Engineer: The target is the type VI secretion system protein VasD from Amphritea.

Target sequence: MFQGLMERFWRQLFVLLIATSFLSGCSTVSDMLSDDEPPPPPPELIISVIADSGVNQDLDGRPSPTVLRIYQLEDDALFKESDFFALYDADNSLLAGDLLLRDEMVVNPGGSALKKTLLDDDTEFVGVLAAFQNTDNGVMKKVVAVNAEKDQSVQVRLKDNQLTLVLLD

Starting binder: NELQQQLLKIVFRLIQRLQQERNQGQGGQGGERARRRQRRLQHLLQNKEQYAPDNPELRRLLDRYEAYLQRQQ

Predicted starting complex, target first:
Amino acid sequence: MFQGLMERFWRQLFVLLIATSFLSGCSTVSDMLSDDEPPPPPPELIISVIADSGVNQDLDGRPSPTVLRIYQLEDDALFKESDFFALYDADNSLLAGDLLLRDEMVVNPGGSALKKTLLDDDTEFVGVLAAFQNTDNGVMKKVVAVNAEKDQSVQVRLKDNQLTLVLLD
Amino acid sequence: NELQQQLLKIVFRLIQRLQQERNQGQGGQGGERARRRQRRLQHLLQNKEQYAPDNPELRRLLDRYEAYLQRQQ
């Protein structure tokens, strides 16, 4: 009995709140009524990783699993300026207010991985850091500009100590 | 659970940015981004059960923001 009465009270409270919103003003009411479409869901980021069979070789030449860090950034300047070791050790403090979200992925030699997450509304760039053991002539980080107004998909390719990052359209 | 923590960060930042803009008396002007933030929060409020079925922190955050909006009326 009390449960049903509370449900009717909550429903009537909700209807009353809608009605008061319509009484705020003529132009405001007209704009609300003319915009009948429900607001769209937040856009998603899809991260695809493809690793070659010879990726991330150790001192004996054996391929190894590779740790990737994925950064959603408001600005790419600090990410671009920082070296790999500085970022790996202290990315939170080094990137500071540029860093919006951080993800981690691990991929095996000859394998692939896929991660799906939400885009932060303030995201302007996606940065990737690959923790290769051999840093000699390595490409350990890359960044691409993205558009947080729509779904975005990026592809990461790993070979030896080389990282490639592209935005897919 | 990591996705739920990231969603909480995203929603908290959306609310923070919108409240800063309103408190400075700038509400709505300057742009597309403020309107986009408001639409994204409206979607989340309309779909709380989809986004926060087992996330009481996110539900509490969305409920507080909804109450804040009702006080502005």

Analyst: All structures and binding outcomes here are computed predictions, not laboratory measurements.

Engineer: The binder's H43, in helix 2, lies against target prolines P39 to P42 and hydrogen-bonds to the P39 backbone. What does H43→Q do?

Analyst: The variant ranks far lower than the starting design, which remains our reference for comparison. No reliable binding pose emerges. Glutamine can still hydrogen-bond, so what it lacks may be a flat ring to rest against the prolines.

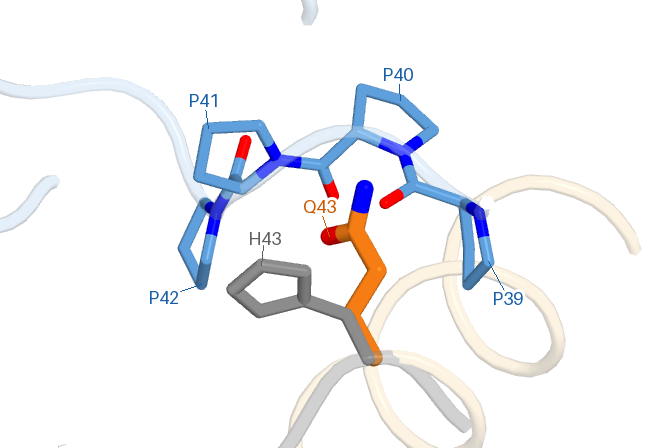
H43→Q overlaid on the earlier pose, with the old side chain gray, the new one orange and target residues P39 to P42 blue. Dashes in these pictures mark polar contacts in a single prediction; some don't hold up in repeat predictions, and the text doesn't count them.

Engineer: In helix 1, L14 rests against the target's D121. What about L14→M?

Analyst: It is a better predicted binder and becomes the reference. Methionine also touches D121, but the pose shifts and the binder's R39 meets target P40. Perhaps the flexible, unbranched side chain lets the helices settle more comfortably.

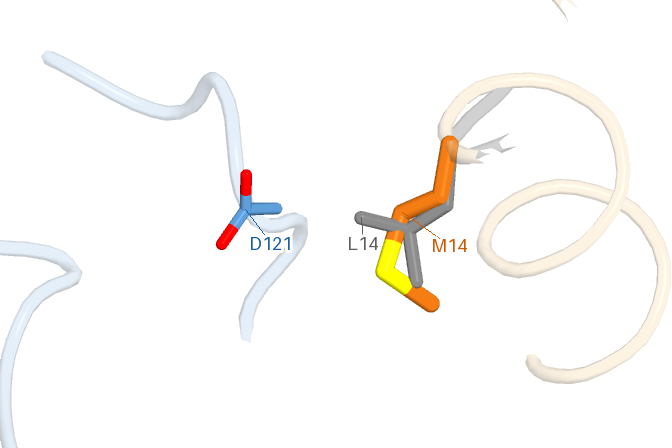
L14→M beside target D121, with the old binder overlaid on the new pose.

Engineer: How does L3→R + H43→Y fare? L3, in helix 1, touches target T117, while H43 now contacts P39 to P41.

Analyst: The pair outperforms the reference in silico, and both mutations carry forward. R3 forms a salt bridge with target E44 and leans on L118, while Y43 covers P40 and P41. As the pose shifts, binder L7 and I10 reach P42 and binder R40 reaches P41, though Q6 loses target L101 and R102, and R39 loses P40. Either charge pairing or aromatic packing on proline could explain the gain.

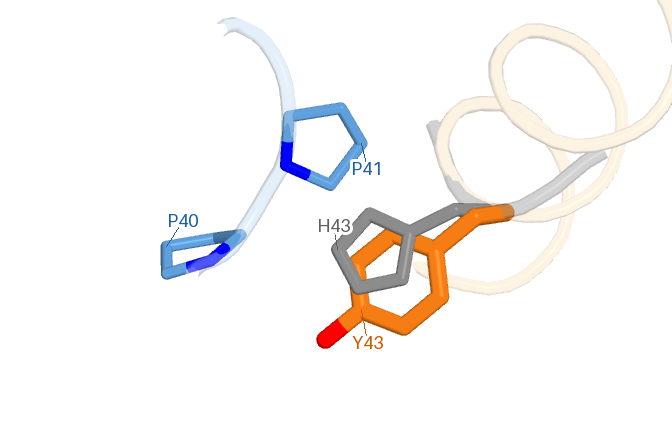
H43→Y beside target P40 and P41, with the old binder overlaid on the new pose.

Engineer: E32, in helix 2, sits near the target's E149, another negative charge. What happens with E32→D?

Analyst: It is expected to enhance affinity, so it joins the reference. D32 makes no lasting target contact. Aspartate keeps the charge but is one carbon shorter, which probably eases the repulsion.

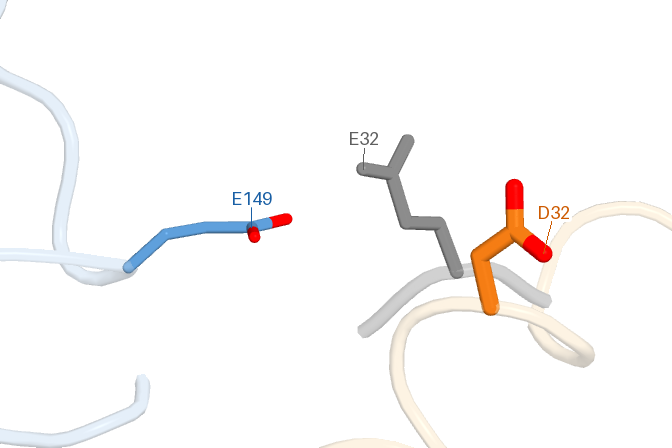
E32→D with target E149.

Engineer: And L44→F? This helix 2 leucine only grazes target P41.

Analyst: That variant ranks lower, and leucine stays. Phenylalanine contacts both P41 and P42, but the pose moves and the binder's I10 loses P42. The larger ring seems to gain its contacts at the expense of existing packing.

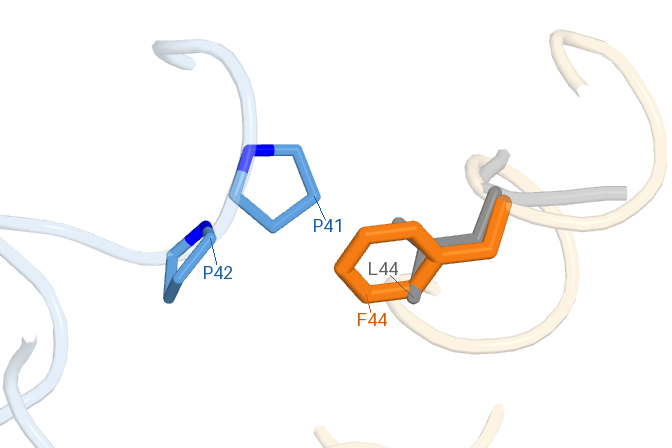
L44→F beside target P41 and P42, with the old binder overlaid on the new pose.

Engineer: R33, also in helix 2, forms a salt bridge with target E124. What does R33→K change?

Analyst: It is predicted to be tolerated, with no clear gain, so R33 stays. Lysine pairs with both D122 and E124 on the target, but the added contact brings no evident benefit.

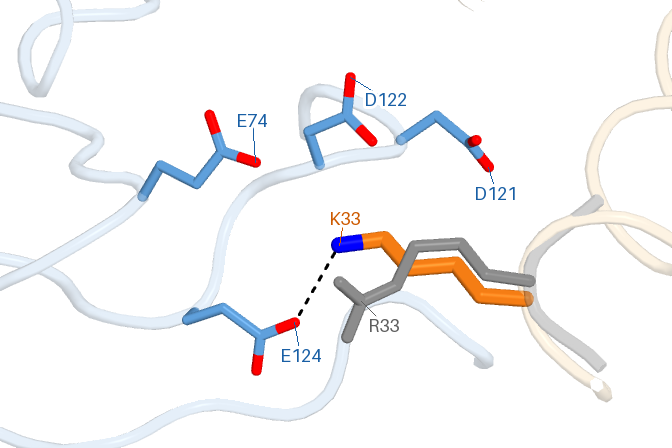
R33→K with target E74, D121, D122 and E124, shown in the new pose.

Engineer: F12, in helix 1, has no stable contact with the target. How does F12→K compare?

Analyst: It ranks about level and is not adopted. Lysine finds no partner either, which probably explains why so different a side chain matters so little.

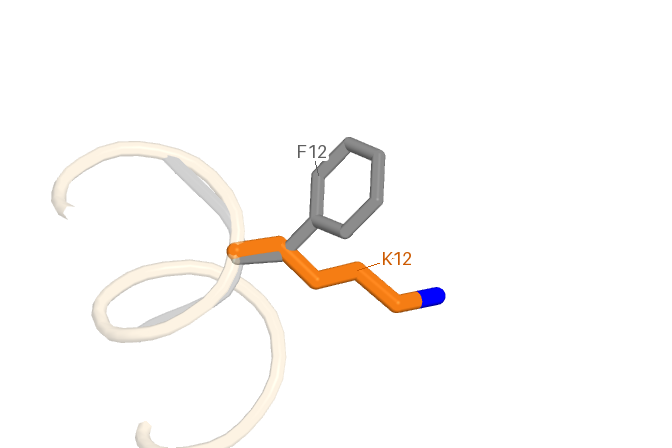
F12→K in the new pose, with no target residue close enough to draw.

Engineer: In helix 1, Q6 hydrogen-bonds to target D103 and T117, and R17 forms salt bridges with E74 and D122. What about Q6→V + R17→H?

Analyst: This is a far poorer predicted binder, so the reference stands. V6 touches target L101 and L118, but its side chain cannot hydrogen-bond. H17 hydrogen-bonds to D122, yet both salt bridges are gone, as fits a shorter, mostly neutral residue. Either loss could be responsible.

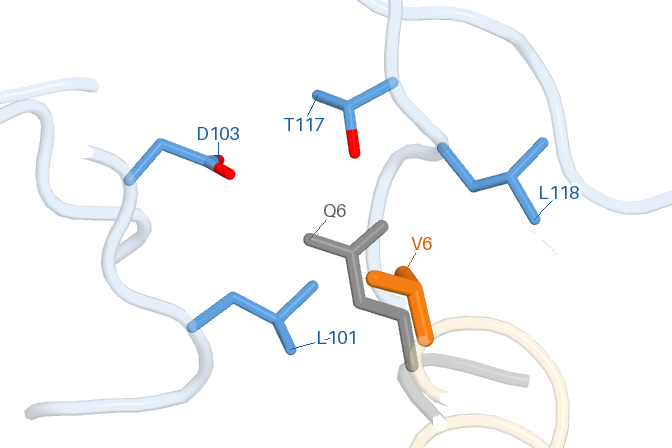
Q6→V among target L101, D103, T117 and L118.

Engineer: What if R17→E alone replaces that partner of target E74 and D122?

Analyst: It is predicted to be severely damaging and is dropped. The binder cannot be placed with confidence. Glutamate would face two acidic residues, presumably turning attraction into repulsion.

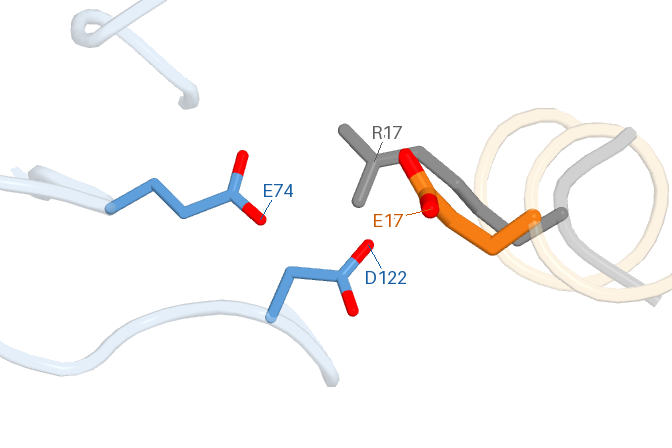
R17→E overlaid on the earlier pose beside target E74 and D122.

Engineer: Q70, in helix 3, makes no persistent target contact. Does Q70→R matter?

Analyst: Predicted binding is essentially unchanged, and Q70 stays. Arginine does not engage the target either, suggesting that positive charge needs a partner within reach to help.

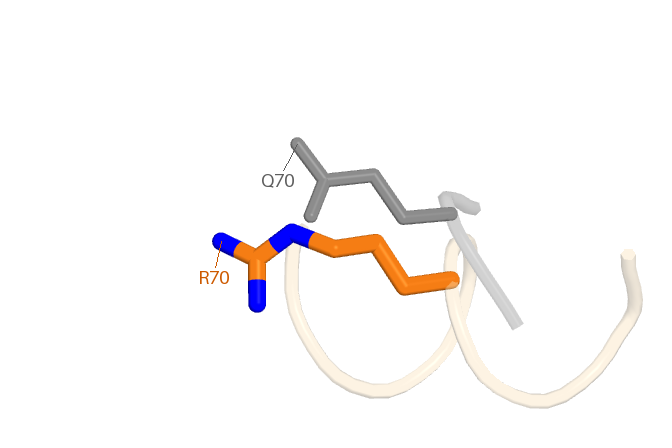
Q70→R, with no target residue near enough to show.

Engineer: R40, in helix 2, touches target P41 and P43, pairs with D121 and hydrogen-bonds to the backbone of A148 and E149. How does R40→K do?

Analyst: It ranks higher and becomes the reference. K40 keeps P41 and forms salt bridges with both D121 and E149. The backbone hydrogen bonds disappear, and the binder's R36 loses its bonds to D121 and its packing against E149. Lysine's compact charged tip may fit better between the two acids, though the contacts alone do not explain the gain.

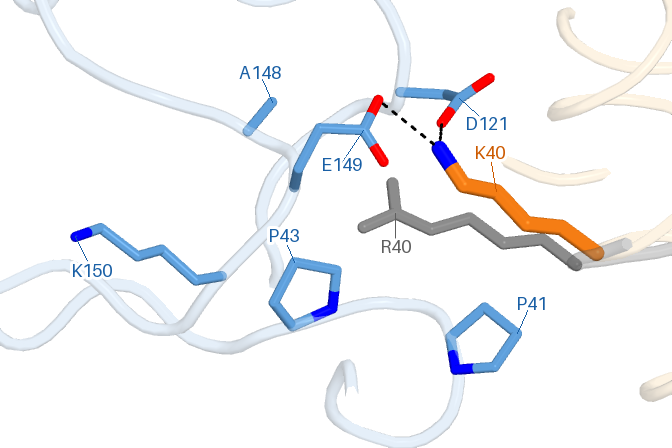
R40→K among target P41, P43, D121, A148, E149 and K150.

Engineer: M14 touches target D121, and Y43 lies against P40 and P41. What comes of M14→L + Y43→R?

Analyst: The variant underperforms badly in silico, and neither mutation is kept. It has no dependable pose. Earlier designs dock with leucine at 14, so losing the ring at 43 is the likelier cause, although this pair does not isolate it.

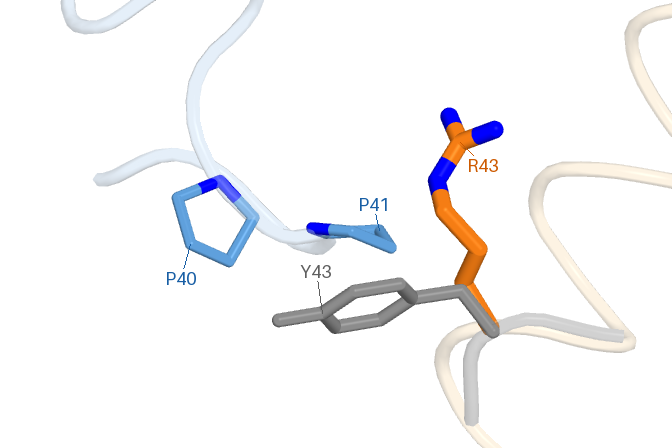
Y43→R overlaid on the earlier pose beside target P40 and P41.

Engineer: With K40 in place, the binder's R33 has no regular target partner. What does R33→K do in this setting?

Analyst: Again the ranking hardly moves, and arginine stays. Lysine only brushes target D121, D122 and E124, so this position looks peripheral.

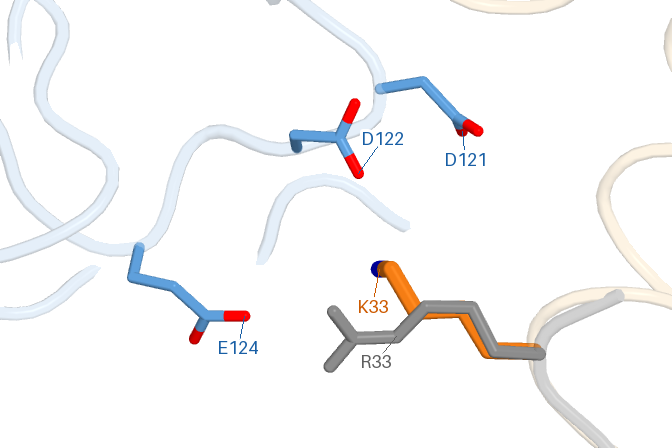
R33→K near target D121, D122 and E124.

Engineer: How about Q6→Y + Y51→W? Q6 bonds to target D103 and T117, while Y51, in helix 2, rests on P41 and hydrogen-bonds to its backbone.

Analyst: Together they are expected to reduce affinity sharply, so the reference holds. Y6 keeps the hydrogen bond to D103 but merely touches T117. W51 contacts P41 and P42 without the backbone bond, and the binder's K40 loses P41. Bulkier rings may be a poor trade for well-placed hydrogen bonds, but neither mutation can be singled out.

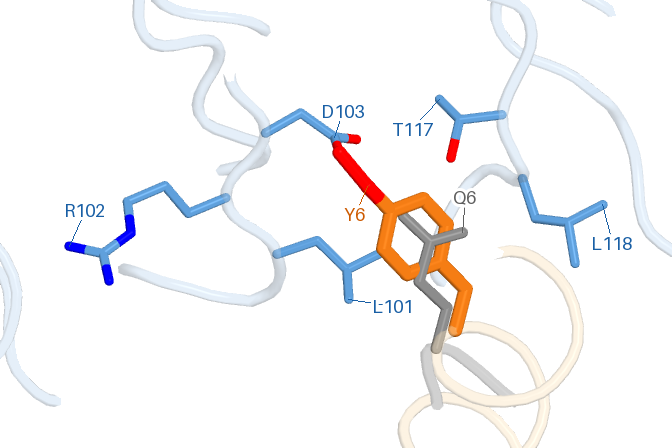
Q6→Y among target L101, R102, D103, T117 and L118.

Engineer: L18, in helix 1, has no sustained target contact. What is the effect of L18→A?

Analyst: It gives a poorer predicted binder and is set aside. Alanine also stays clear of the target. Elsewhere, binder R33 gains a salt bridge to D122, but Y43 loses its contact with P41 and Y51 its hydrogen bond there. Leucine may support the helix packing that positions those tyrosines.

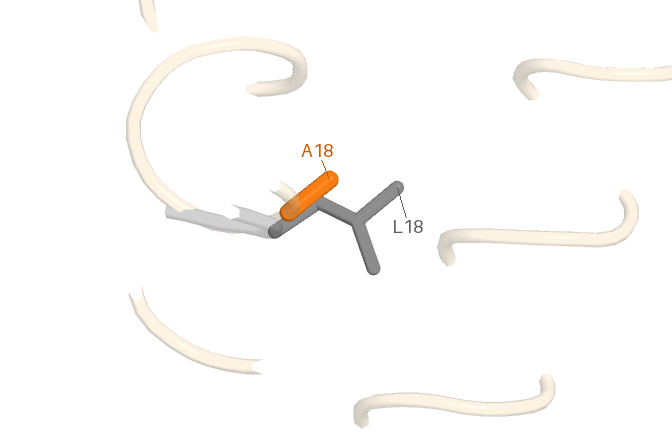
L18→A in the new pose, with no target residue within drawing range.

Engineer: K9, in helix 1, leans on target L101. What about K9→L?

Analyst: It ranks alongside the reference, which keeps K9. Leucine touches L101 too, so lysine's hydrocarbon stem probably already supplies what that contact needs.

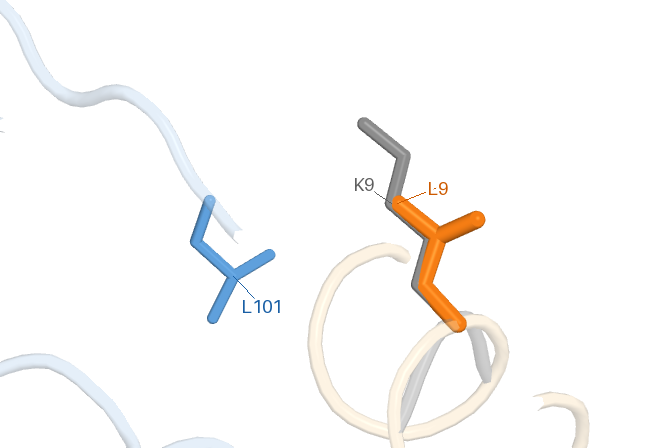
K9→L beside target L101, shown in the new pose.

Engineer: And Q6→F on its own, replacing the hydrogen-bond partner of target D103 and T117?

Analyst: That ranks far lower, so glutamine stays. No convincing pose is found. Phenylalanine adds bulk and cannot make either hydrogen bond, and both drawbacks may contribute.

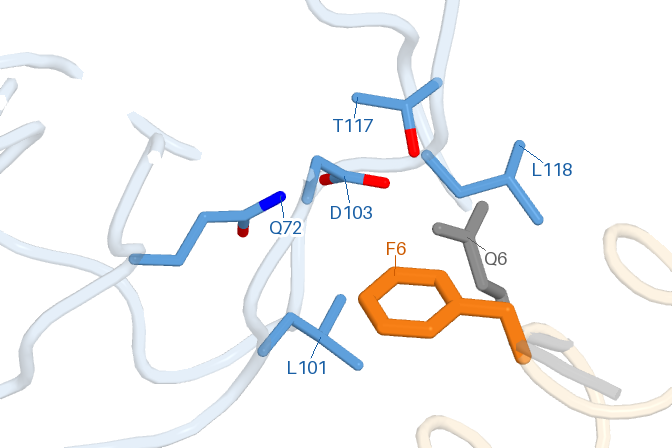
Q6→F overlaid on the earlier pose among target Q72, L101, D103, T117 and L118.

Engineer: Which design is best overall?

Analyst: The one carrying L3→R + L14→M + E32→D + R40→K + H43→Y, a far better predicted binder than the start, with a confidently modelled interface.

Its sequence: NERQQQLLKIVFRMIQRLQQERNQGQGGQGGDRARRRQRKLQYLLQNKEQYAPDNPELRRLLDRYEAYLQRQQ

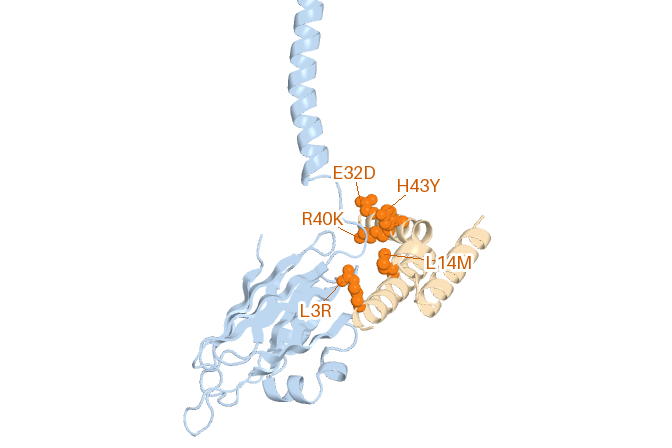
The final complex, with the target pale blue, the binder pale orange and side chains that differ from the start as orange spheres.

Engineer: What does this target want from a binder?

Analyst: The predictions favor positive side chains aimed at its acidic residues. Binder R17 pairs with target E74 and D122, K40 with D121 and E149, R13 with D120, R37 with D121 and D122, R36 with E149, and R3 with E44. Shape appears to matter too, since lysine is preferred to arginine at 40.

They also favor tyrosines at binder positions 43 and 51 against the target's proline loop, nonpolar L7 and I10 against P42 and L118, methionine at 14, and glutamine at 6 to hydrogen-bond with D103 and T117.

They disfavor an acid at 17, the longer acid at 32, phenylalanine at 6 or 44, losing the ring at 43, and trimming L18 to alanine. Binder positions 9, 12, 33 and 70 tolerate the mutations tried, without a predicted gain.